Side-chain changes in a minibinder against endonuclease I

The target was endonuclease I, a DNA-cleaving enzyme from Gammaproteobacteria. The site addressed by the binder was a mixed surface of helices, strands and loops, where aromatic side chains lay among serines and positively charged residues.

Target sequence: MKKILYASLLLLTLNGCSELEQVLTELEQAIPENSNSQSLTYHDIRPVFWGQVYSNGGNTLYCEQSFGKRHGRNINIEHVFPMSWVTKSLKCGTRNQCRNSSDRFNRIEADLHNLYPALAEINDLRGAMSFVIIKGEKRVRKGCDFEVDKRSYKAEPRPEVRGNIARAMLYMADNYKELKLFKSQRKLMEKWHREDPPDSEEKRRNRLIESIQGNRNPYIG

Starting minibinder, 67 residues: ETKEELQEFLSYFKDFEEVFQYAYIKGGIEEAYQMYLIILSLAEPEQIEDAIETFKEFAKEFFGEDF

Backbone model:
């Protein structure tokens, strides 16, 4: 008799806690807690990219073109992991359609760990190309160690930034479950990560981006 | 001809994984699947088993489905 009574009382308390947990879960879902922590879009992050991450200028990714506090109209922002790959993985349509319909796309598009300064002409040329080592180095622009193979849709960046590129690509694929790297791309990125380890500028960038968006790229450290 | 055009196209790539990656980049999974069907229809017999195995791995890796 007493053991049955205790079991019944325990079941009643568990049922009450279960209903309270359901209400709390529904309130958490109704409160856009995760949306609030990730509310910045790419449009919002662009002034942060130029004004904080590169506030004293820097060098462009593919061509190592230096720029000062004013970067000029010929320098823009490269998404190292291409956004056209993201739109296909999320199946949200065009880039504009994705911006209007997918909070997830907007979060991915705004991730500073994926953003680097680039010459606009070279950014446009790279488009959504995968990375590769190209035999027979034929530069696309005089003074820029950047090669493309338009037939296979591949690009070869200069050796000095292969680590930076690799760590951005690996981070994006690991940080967002929807994003996958092609098997050969991941193998190459892991190779480049080993061969071109992070330098002090990339570590500075990583700490600064953590202070802005709340997370590190773990491949940098 | 069309068969010859396929072989010239394939020669730009290291393997079928790169072919399917290219098609996916250009037009998503629908384009990759159309490329796969073209290969099954026109490729040399010794290429077919490799293309099938490669596309199965590609499809499983990218969207978790069996083809």
């Amino acid at each position: 008799m007493k053991k049955i009574l205790y079991a019944s009382l325990l079941l009643l308390t568990l049922n009450g806690c279960s209903e309270l947990e359901q209400v709390l879960t529904e309130l958490e879902q109704a409160i856009p807690e995760n949306s609030n922590s990730q509310s910045l879009t790419y449009h919002d992050i662009r002034p942060v990219f130029w004004g904080q991450v590169y506030s004293n200028g820097g060098n462009t990714l593919y061509c190592e073109q230096s720029f000062g506090k004013r970067h000029g109209r010929n320098i823009n922002i490269e998404h190292v992991f291409p956004m056209s790959w993201v739109t296909k993985s999320l199946k949200c349509g065009t880039r504009n359609q994705c911006r209007n319909s997918s909070d997830r796309f907007n979060r991915i598009e705004a991730d500073l760990h994926n953003l680097y300064p680039a010459l606009a002409e070279i950014n446009d040329l790279r488009g959504a190309m995968s990375f590769v080592i190209i035999k027979g180095e034929k530069r696309v622009r005089k003074g820029c160690d950047f090669e493309v193979d338009k037939r296979s849709y591949k690009a070869e960046p200069r050796p000095e930034v292969r680590g930076n590129i690799a760590r951005a690509m690996l981070y994006m694929a690991d940080n967002y479950k929807e994003l996958k790297l092609f098997k050969s791309q991941r193998k190459l990125m892991e190779k480049w990560h080993r061969e071109d380890p992070p330098d002090s500028e990339e570590k500075r960038r990583n700490r600064l981006i953590e202070s802005i968006q709340g997370n590190r790229n773990p491949y940098i450290g | 001809e069309t068969k010859e055009e396929l072989q010239e196209f394939l020669s730009y790539f290291k393997d079928f994984e790169e072919v399917f990656q290219y098609a996916y980049i250009k037009g998503g999974i629908e384009e990759a699947y159309q490329m796969y069907l073209i290969i099954l229809s026109l490729a040399e017999p010794e290429q077919i088993e490799d293309a099938i195995e490669t596309f199965k791995e590609f499809a499983k890796e990218f969207f978790g489905e069996d083809f």

The starting binder made most of its contacts through helix 2, which met target Trp85, Lys88, Ser152, Tyr153 and the stretch from Phe182 to Ser184. Helix 1, the loop after it and helix 4 supplied the rest. Every structure and binding outcome reported here was computed rather than measured. Each change was made to the working design, meaning the best sequence up to that point, and was carried forward only where stated.

Design 1. The Phe62Leu variant was predicted to bind about as well as the starting design. In helix 4, Phe62 had packed against target Phe182, whereas leucine only grazed that ring and target Lys180. Binder Glu61 gained contacts with target Phe182 and Lys183, while binder Glu17 lost its hydrogen bonds to the target backbone and binder Tyr24 left target Lys88. These gains and losses may have offset each other.

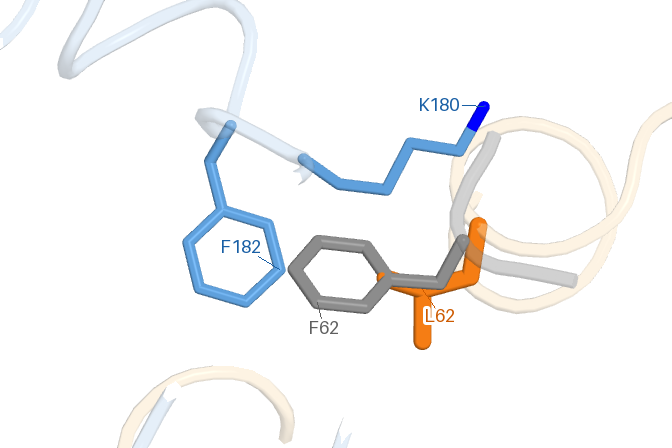
Phe62Leu beside target Lys180 and Phe182, with the old side chain in gray, the new one in orange and target residues in blue. These views use one predicted model apiece and draw its polar contacts as dashes; the description keeps to bonds found in a majority of the models.

Design 2. Glu17Ala left the working design as by far the better predicted binder. Glu17, in helix 2, had rested against target Lys183 and hydrogen-bonded to the backbone of Lys183 and Ser184. Alanine has neither the reach nor the polar group for this, which may explain the result, although the variant could not be placed reliably on the target.

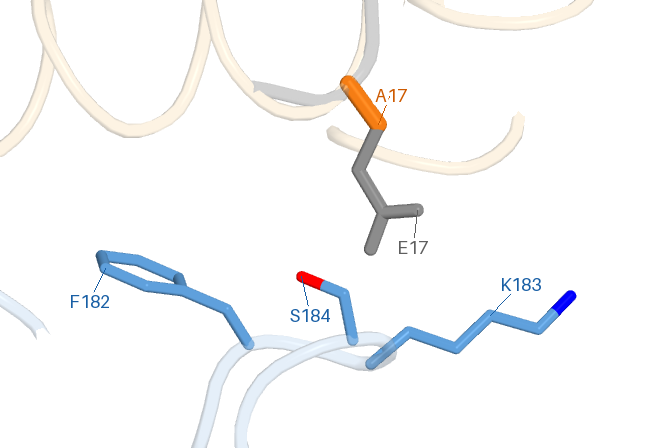
Glu17Ala with target Phe182, Lys183 and Ser184.

Design 3. Glu1Met appeared to help predicted binding and was carried forward. Neither residue made a lasting target contact from the binder's N-terminus, and the only difference elsewhere was the loss of the hydrogen bond from binder Glu17 to the backbone of target Lys183. The contacts did not explain the gain.

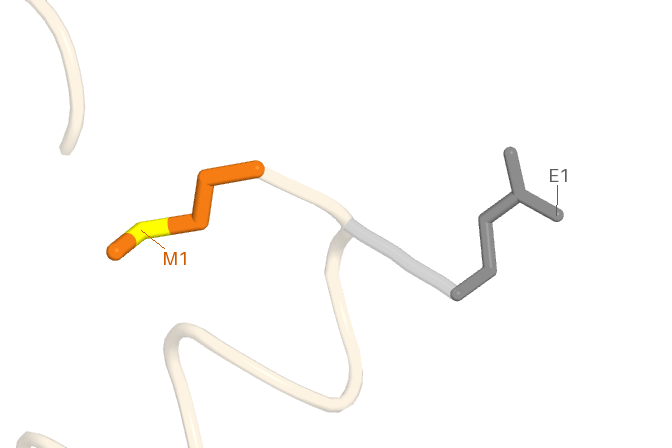
Glu1Met, with no target residue near enough to be drawn.

Design 4. The Tyr24Asn variant was predicted to bind far more weakly than the working design. From helix 2, Tyr24 had hydrogen-bonded to target Ser89 while lying against target Phe182. No dependable binding arrangement emerged for the variant. Asparagine can form hydrogen bonds, but it was probably too short to span these two parts of the site as the tyrosine had.

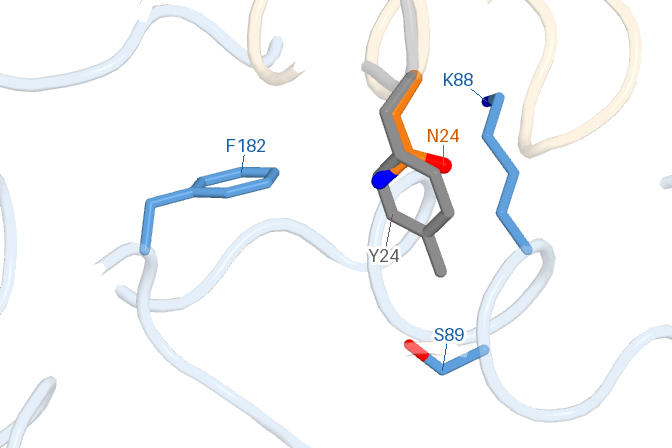
Tyr24Asn with target Lys88, Ser89 and Phe182.

Design 5. With Lys26Tyr, the binder fell behind the working design in modelled affinity. Lys26, at the end of helix 2, had lain against target Tyr153. The flexible carbon chain of lysine can settle along an aromatic ring, and a bulky, rigid tyrosine may have fitted less easily. This remained uncertain because the variant's position on the target was unresolved.

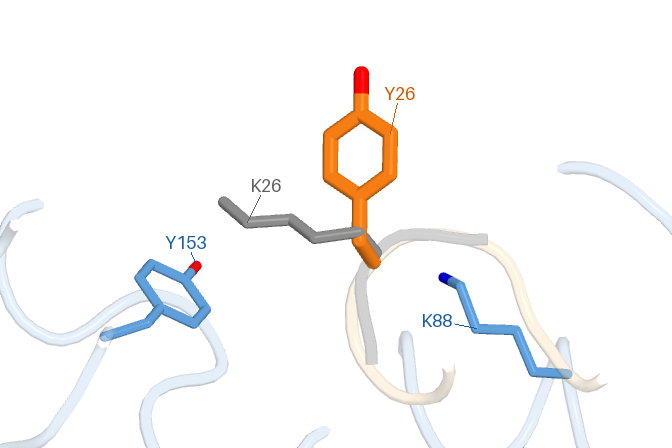
Lys26Tyr with target Lys88 and Tyr153.

Design 6. Phe13Ile appeared to hurt predicted binding severely. Phe13, in the loop between helices 1 and 2, had packed against target Ser152, and the variant gave no trustworthy model of the complex. Since isoleucine is also hydrophobic, the result suggested that the flat shape or longer reach of the ring mattered.

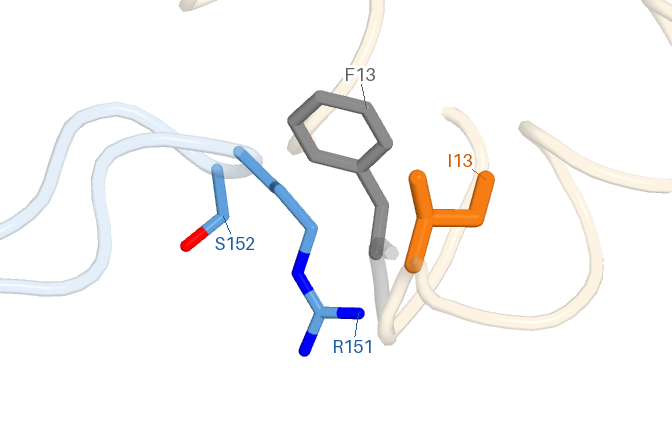
Phe13Ile with target Arg151 and Ser152.

Design 7. The Phe63Gly variant was predicted to bind more tightly than the working design and replaced it. Phe63, in helix 4, had held no stable contact with the target, and glycine only brushed target Lys91. Removing the ring may have let the end of the helix settle differently, but the contacts offered no clear explanation.

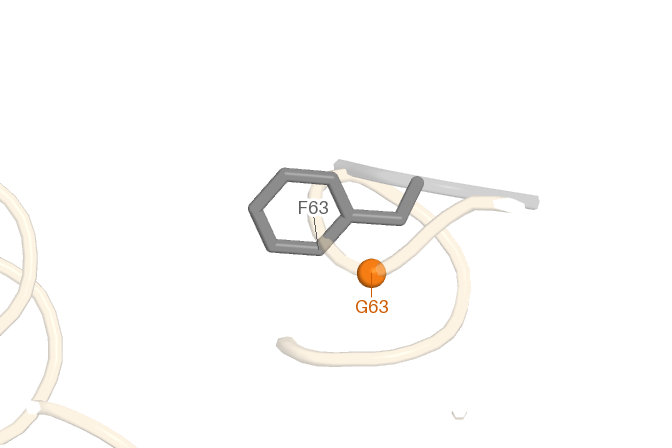
Phe63Gly, with no target residue within drawing distance.

Design 8. Ile25Leu left the working design as the stronger predicted binder. At this helix 2 position, both isomers packed against target Trp85, Tyr153 and Phe182 and kept a backbone hydrogen bond to target Lys88. However, binder Gln21 lost its hydrogen bond to target Ser184. The branching of isoleucine may have suited the aromatic cluster better and held the neighbouring turn of the helix in place.

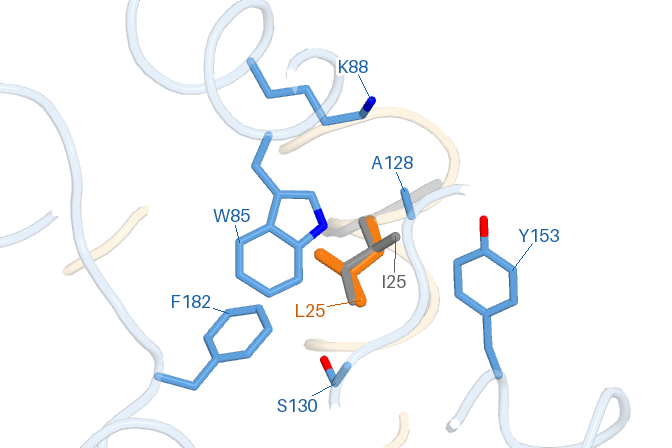
Ile25Leu among target residues including Trp85, Lys88, Tyr153 and Phe182.

Design 9. Glu17Ile proved very damaging to computed binding. By this stage Glu17 made only marginal contact with target Lys183 and Ser184, and isoleucine made none that persisted. The binder shifted, losing the hydrogen bond from its Gln21 to target Ser184 and the packing of its Phe58 against target Phe182. Together with Glu17Ala, this suggested that an acidic side chain near target Lys183 helped to orient the binder even without close contact.

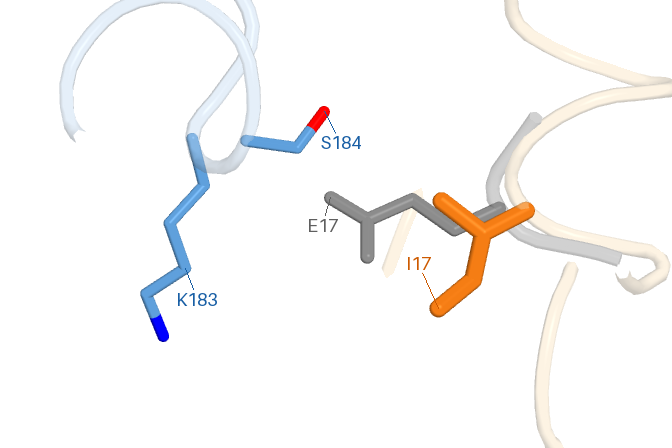
Glu17Ile with target Lys183 and Ser184.

Design 10. The Asp66His variant and the working design were predicted to bind about equally, so aspartate stayed. Neither side chain engaged the target steadily from the binder's C-terminal loop, consistent with a position that contributed little to the interface.

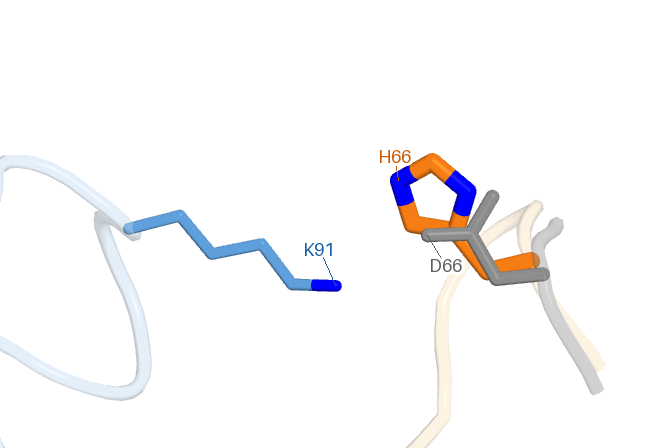
Asp66His with target Lys91.

Design 11. With Glu18Asp, the binder outperformed the working design in predicted affinity, and the change was kept. Glu18, in helix 2, had made only glancing contact with target Lys154, whereas aspartate formed a salt bridge with it. The charge was unchanged, so the gain probably came from geometry, with the shorter side chain presenting its carboxylate better to the lysine.

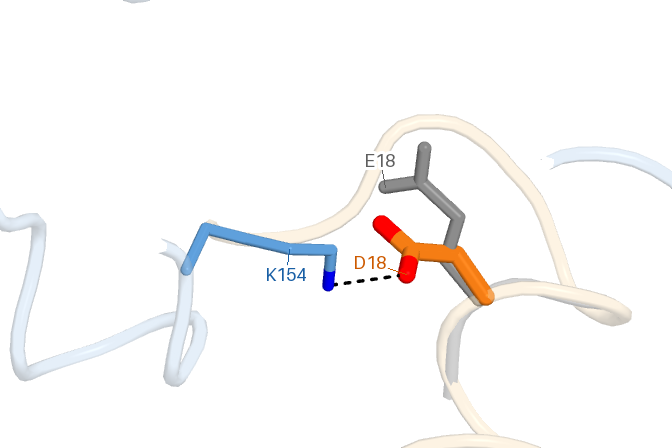
Glu18Asp with target Lys154.

Design 12. Gly28Tyr appeared to weaken modelled binding greatly. Gly28, in the loop after helix 2, had scarcely reached target Lys88. Tyrosine packed against target Lys88 and Lys91, but binder Tyr24 lost its own contact with Lys88. The new ring may have displaced a more useful interaction or strained a loop that relied on the backbone freedom of glycine.

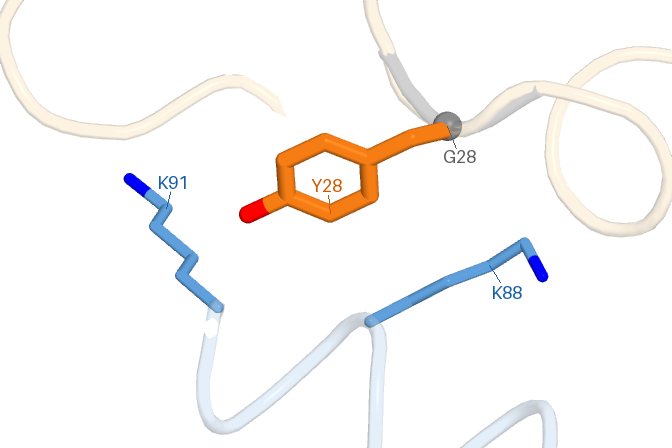
Gly28Tyr with target Lys88 and Lys91.

Design 13. The Gly27Trp variant was predicted to bind more weakly than the working design. In the same binder loop, tryptophan skimmed target Lys88 just as glycine had. The large ring thus added no substantial contact, and the penalty may have come from restricting the turn out of helix 2.

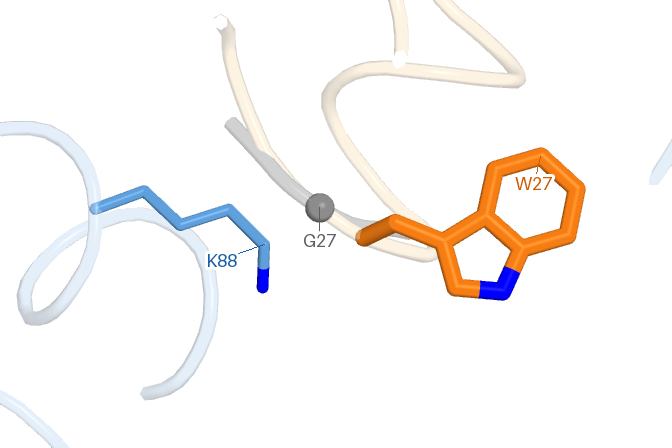
Gly27Trp with target Lys88.

Design 14. Asp18Leu left the working design far ahead in predicted binding. The salt bridge to target Lys154 disappeared, and leucine made only faint contact with that lysine and target Ser184. A new hydrogen bond from binder Gln21 to target Lys154 evidently did not compensate. The three residues compared at binder position 18 pointed to a need for both a negative charge and a suitable length.

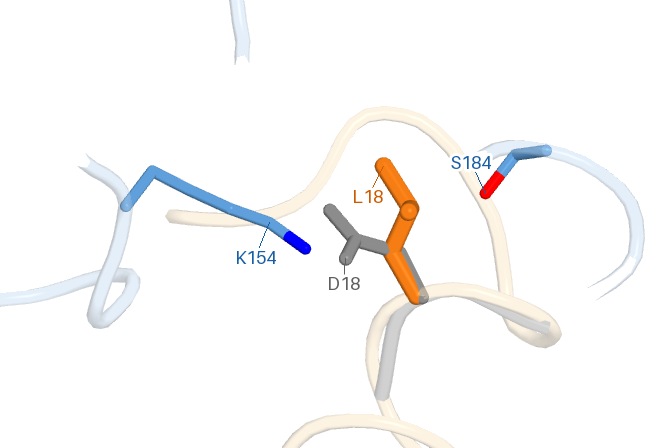
Asp18Leu with target Lys154 and Ser184.

Design 15. Glu61Arg seemed to matter little for predicted binding and was not retained. In helix 4, Glu61 had leaned on target Lys180. Arginine instead hydrogen-bonded to the backbone of target Leu181 and lay against target Lys183. One set of contacts apparently substituted for the other despite the reversal of charge.

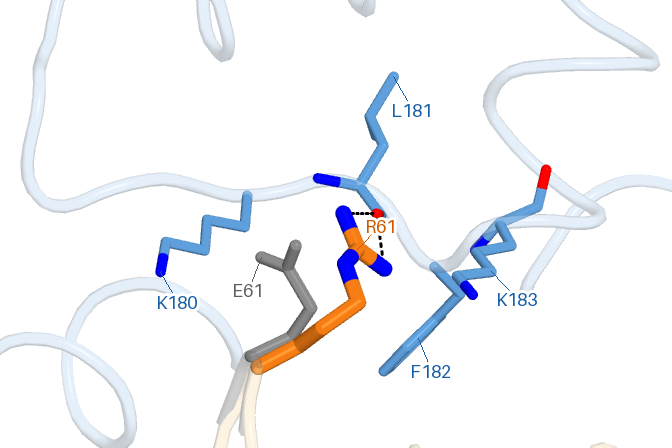
Glu61Arg with target Lys180, Leu181, Phe182 and Lys183.

Design 16. The Phe13Asp variant was predicted to bind much more weakly than the working design. Aspartate lost the contact that Phe13 had made with target Ser152, and binder Lys26 came away from target Tyr153. Binder Phe9 now met target Arg151 and Ser152, and binder Lys14 formed a salt bridge with target Asp149, but these did not make up the loss. As with Phe13Ile, the missing aromatic ring was a likely cause.

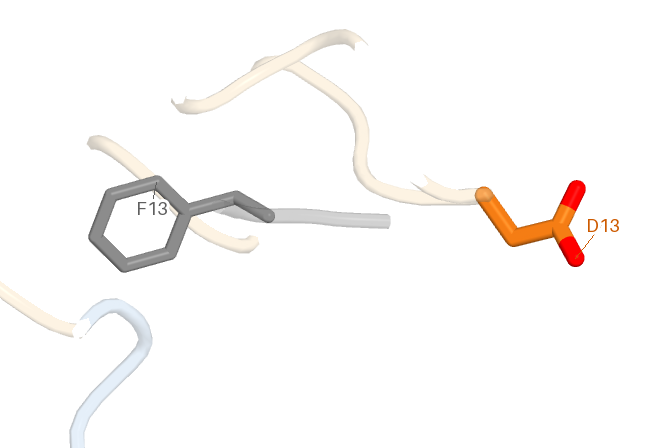
Phe13Asp, with no target residue close enough to be shown.

Design 17. With Gln21Phe, the binder fell short of the working design in computed affinity. Gln21, in helix 2, had packed against target Phe182 and hydrogen-bonded to target Ser184. Phenylalanine met target Trp85 and Phe182 but could not form that bond. Binder Glu17 gained contact with target Phe182, and binder Tyr24 a hydrogen bond to target Ser89. However, binder Tyr24 and Ile25 both lost their packing against Phe182, and Ile25 lost its backbone hydrogen bond to target Lys88, suggesting that the ring crowded its neighbours.

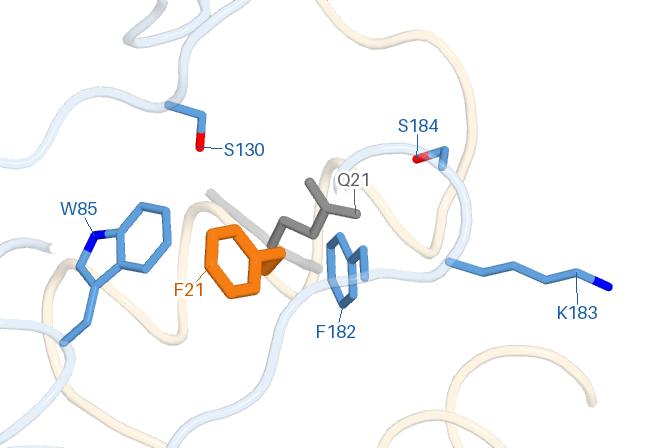
Gln21Phe among target residues including Trp85, Phe182 and Ser184.

The best design overall was design 11, which carried Glu1Met/Glu18Asp/Phe63Gly. It was predicted to bind far better than the starting design, and its interface was modelled with confidence.

Final sequence: MTKEELQEFLSYFKDFEDVFQYAYIKGGIEEAYQMYLIILSLAEPEQIEDAIETFKEFAKEFGGEDF

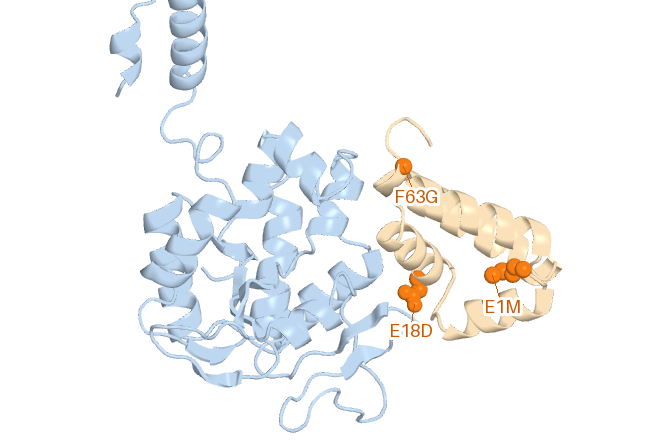
The final complex, with the target in pale blue, the binder in pale orange and the side chains that differ from the start as orange spheres.

For this target, the predictions favored an interface carried by binder helix 2. Isoleucine was preferred to leucine at position 25, against target Trp85, Tyr153 and Phe182. Beside it, binder Gln21 and Tyr24 offered side chains able both to pack and to hydrogen-bond, and a flexible lysine was preferred to tyrosine at position 26. Acidic residues were favored facing the target's lysines, with binder Glu17 near Lys183 and the shorter Asp18 paired with Lys154. Outside this helix, binder position 13 did best with an aromatic ring against target Ser152. Binder Tyr12, Tyr22 and Phe58 also made contacts but were not varied.

The predictions disfavored nonpolar replacements for the two acidic residues, loss of the rings at binder positions 13 and 24, and added aromatic bulk at positions 21 and 26 or the loop glycines 27 and 28. They tolerated the changes tried at positions 61, 62 and 66, and favored Met1 and Gly63 for reasons the contacts did not reveal. Across the site, predicted binding appeared to depend more on side-chain shape and well-placed charge than on added hydrophobic surface.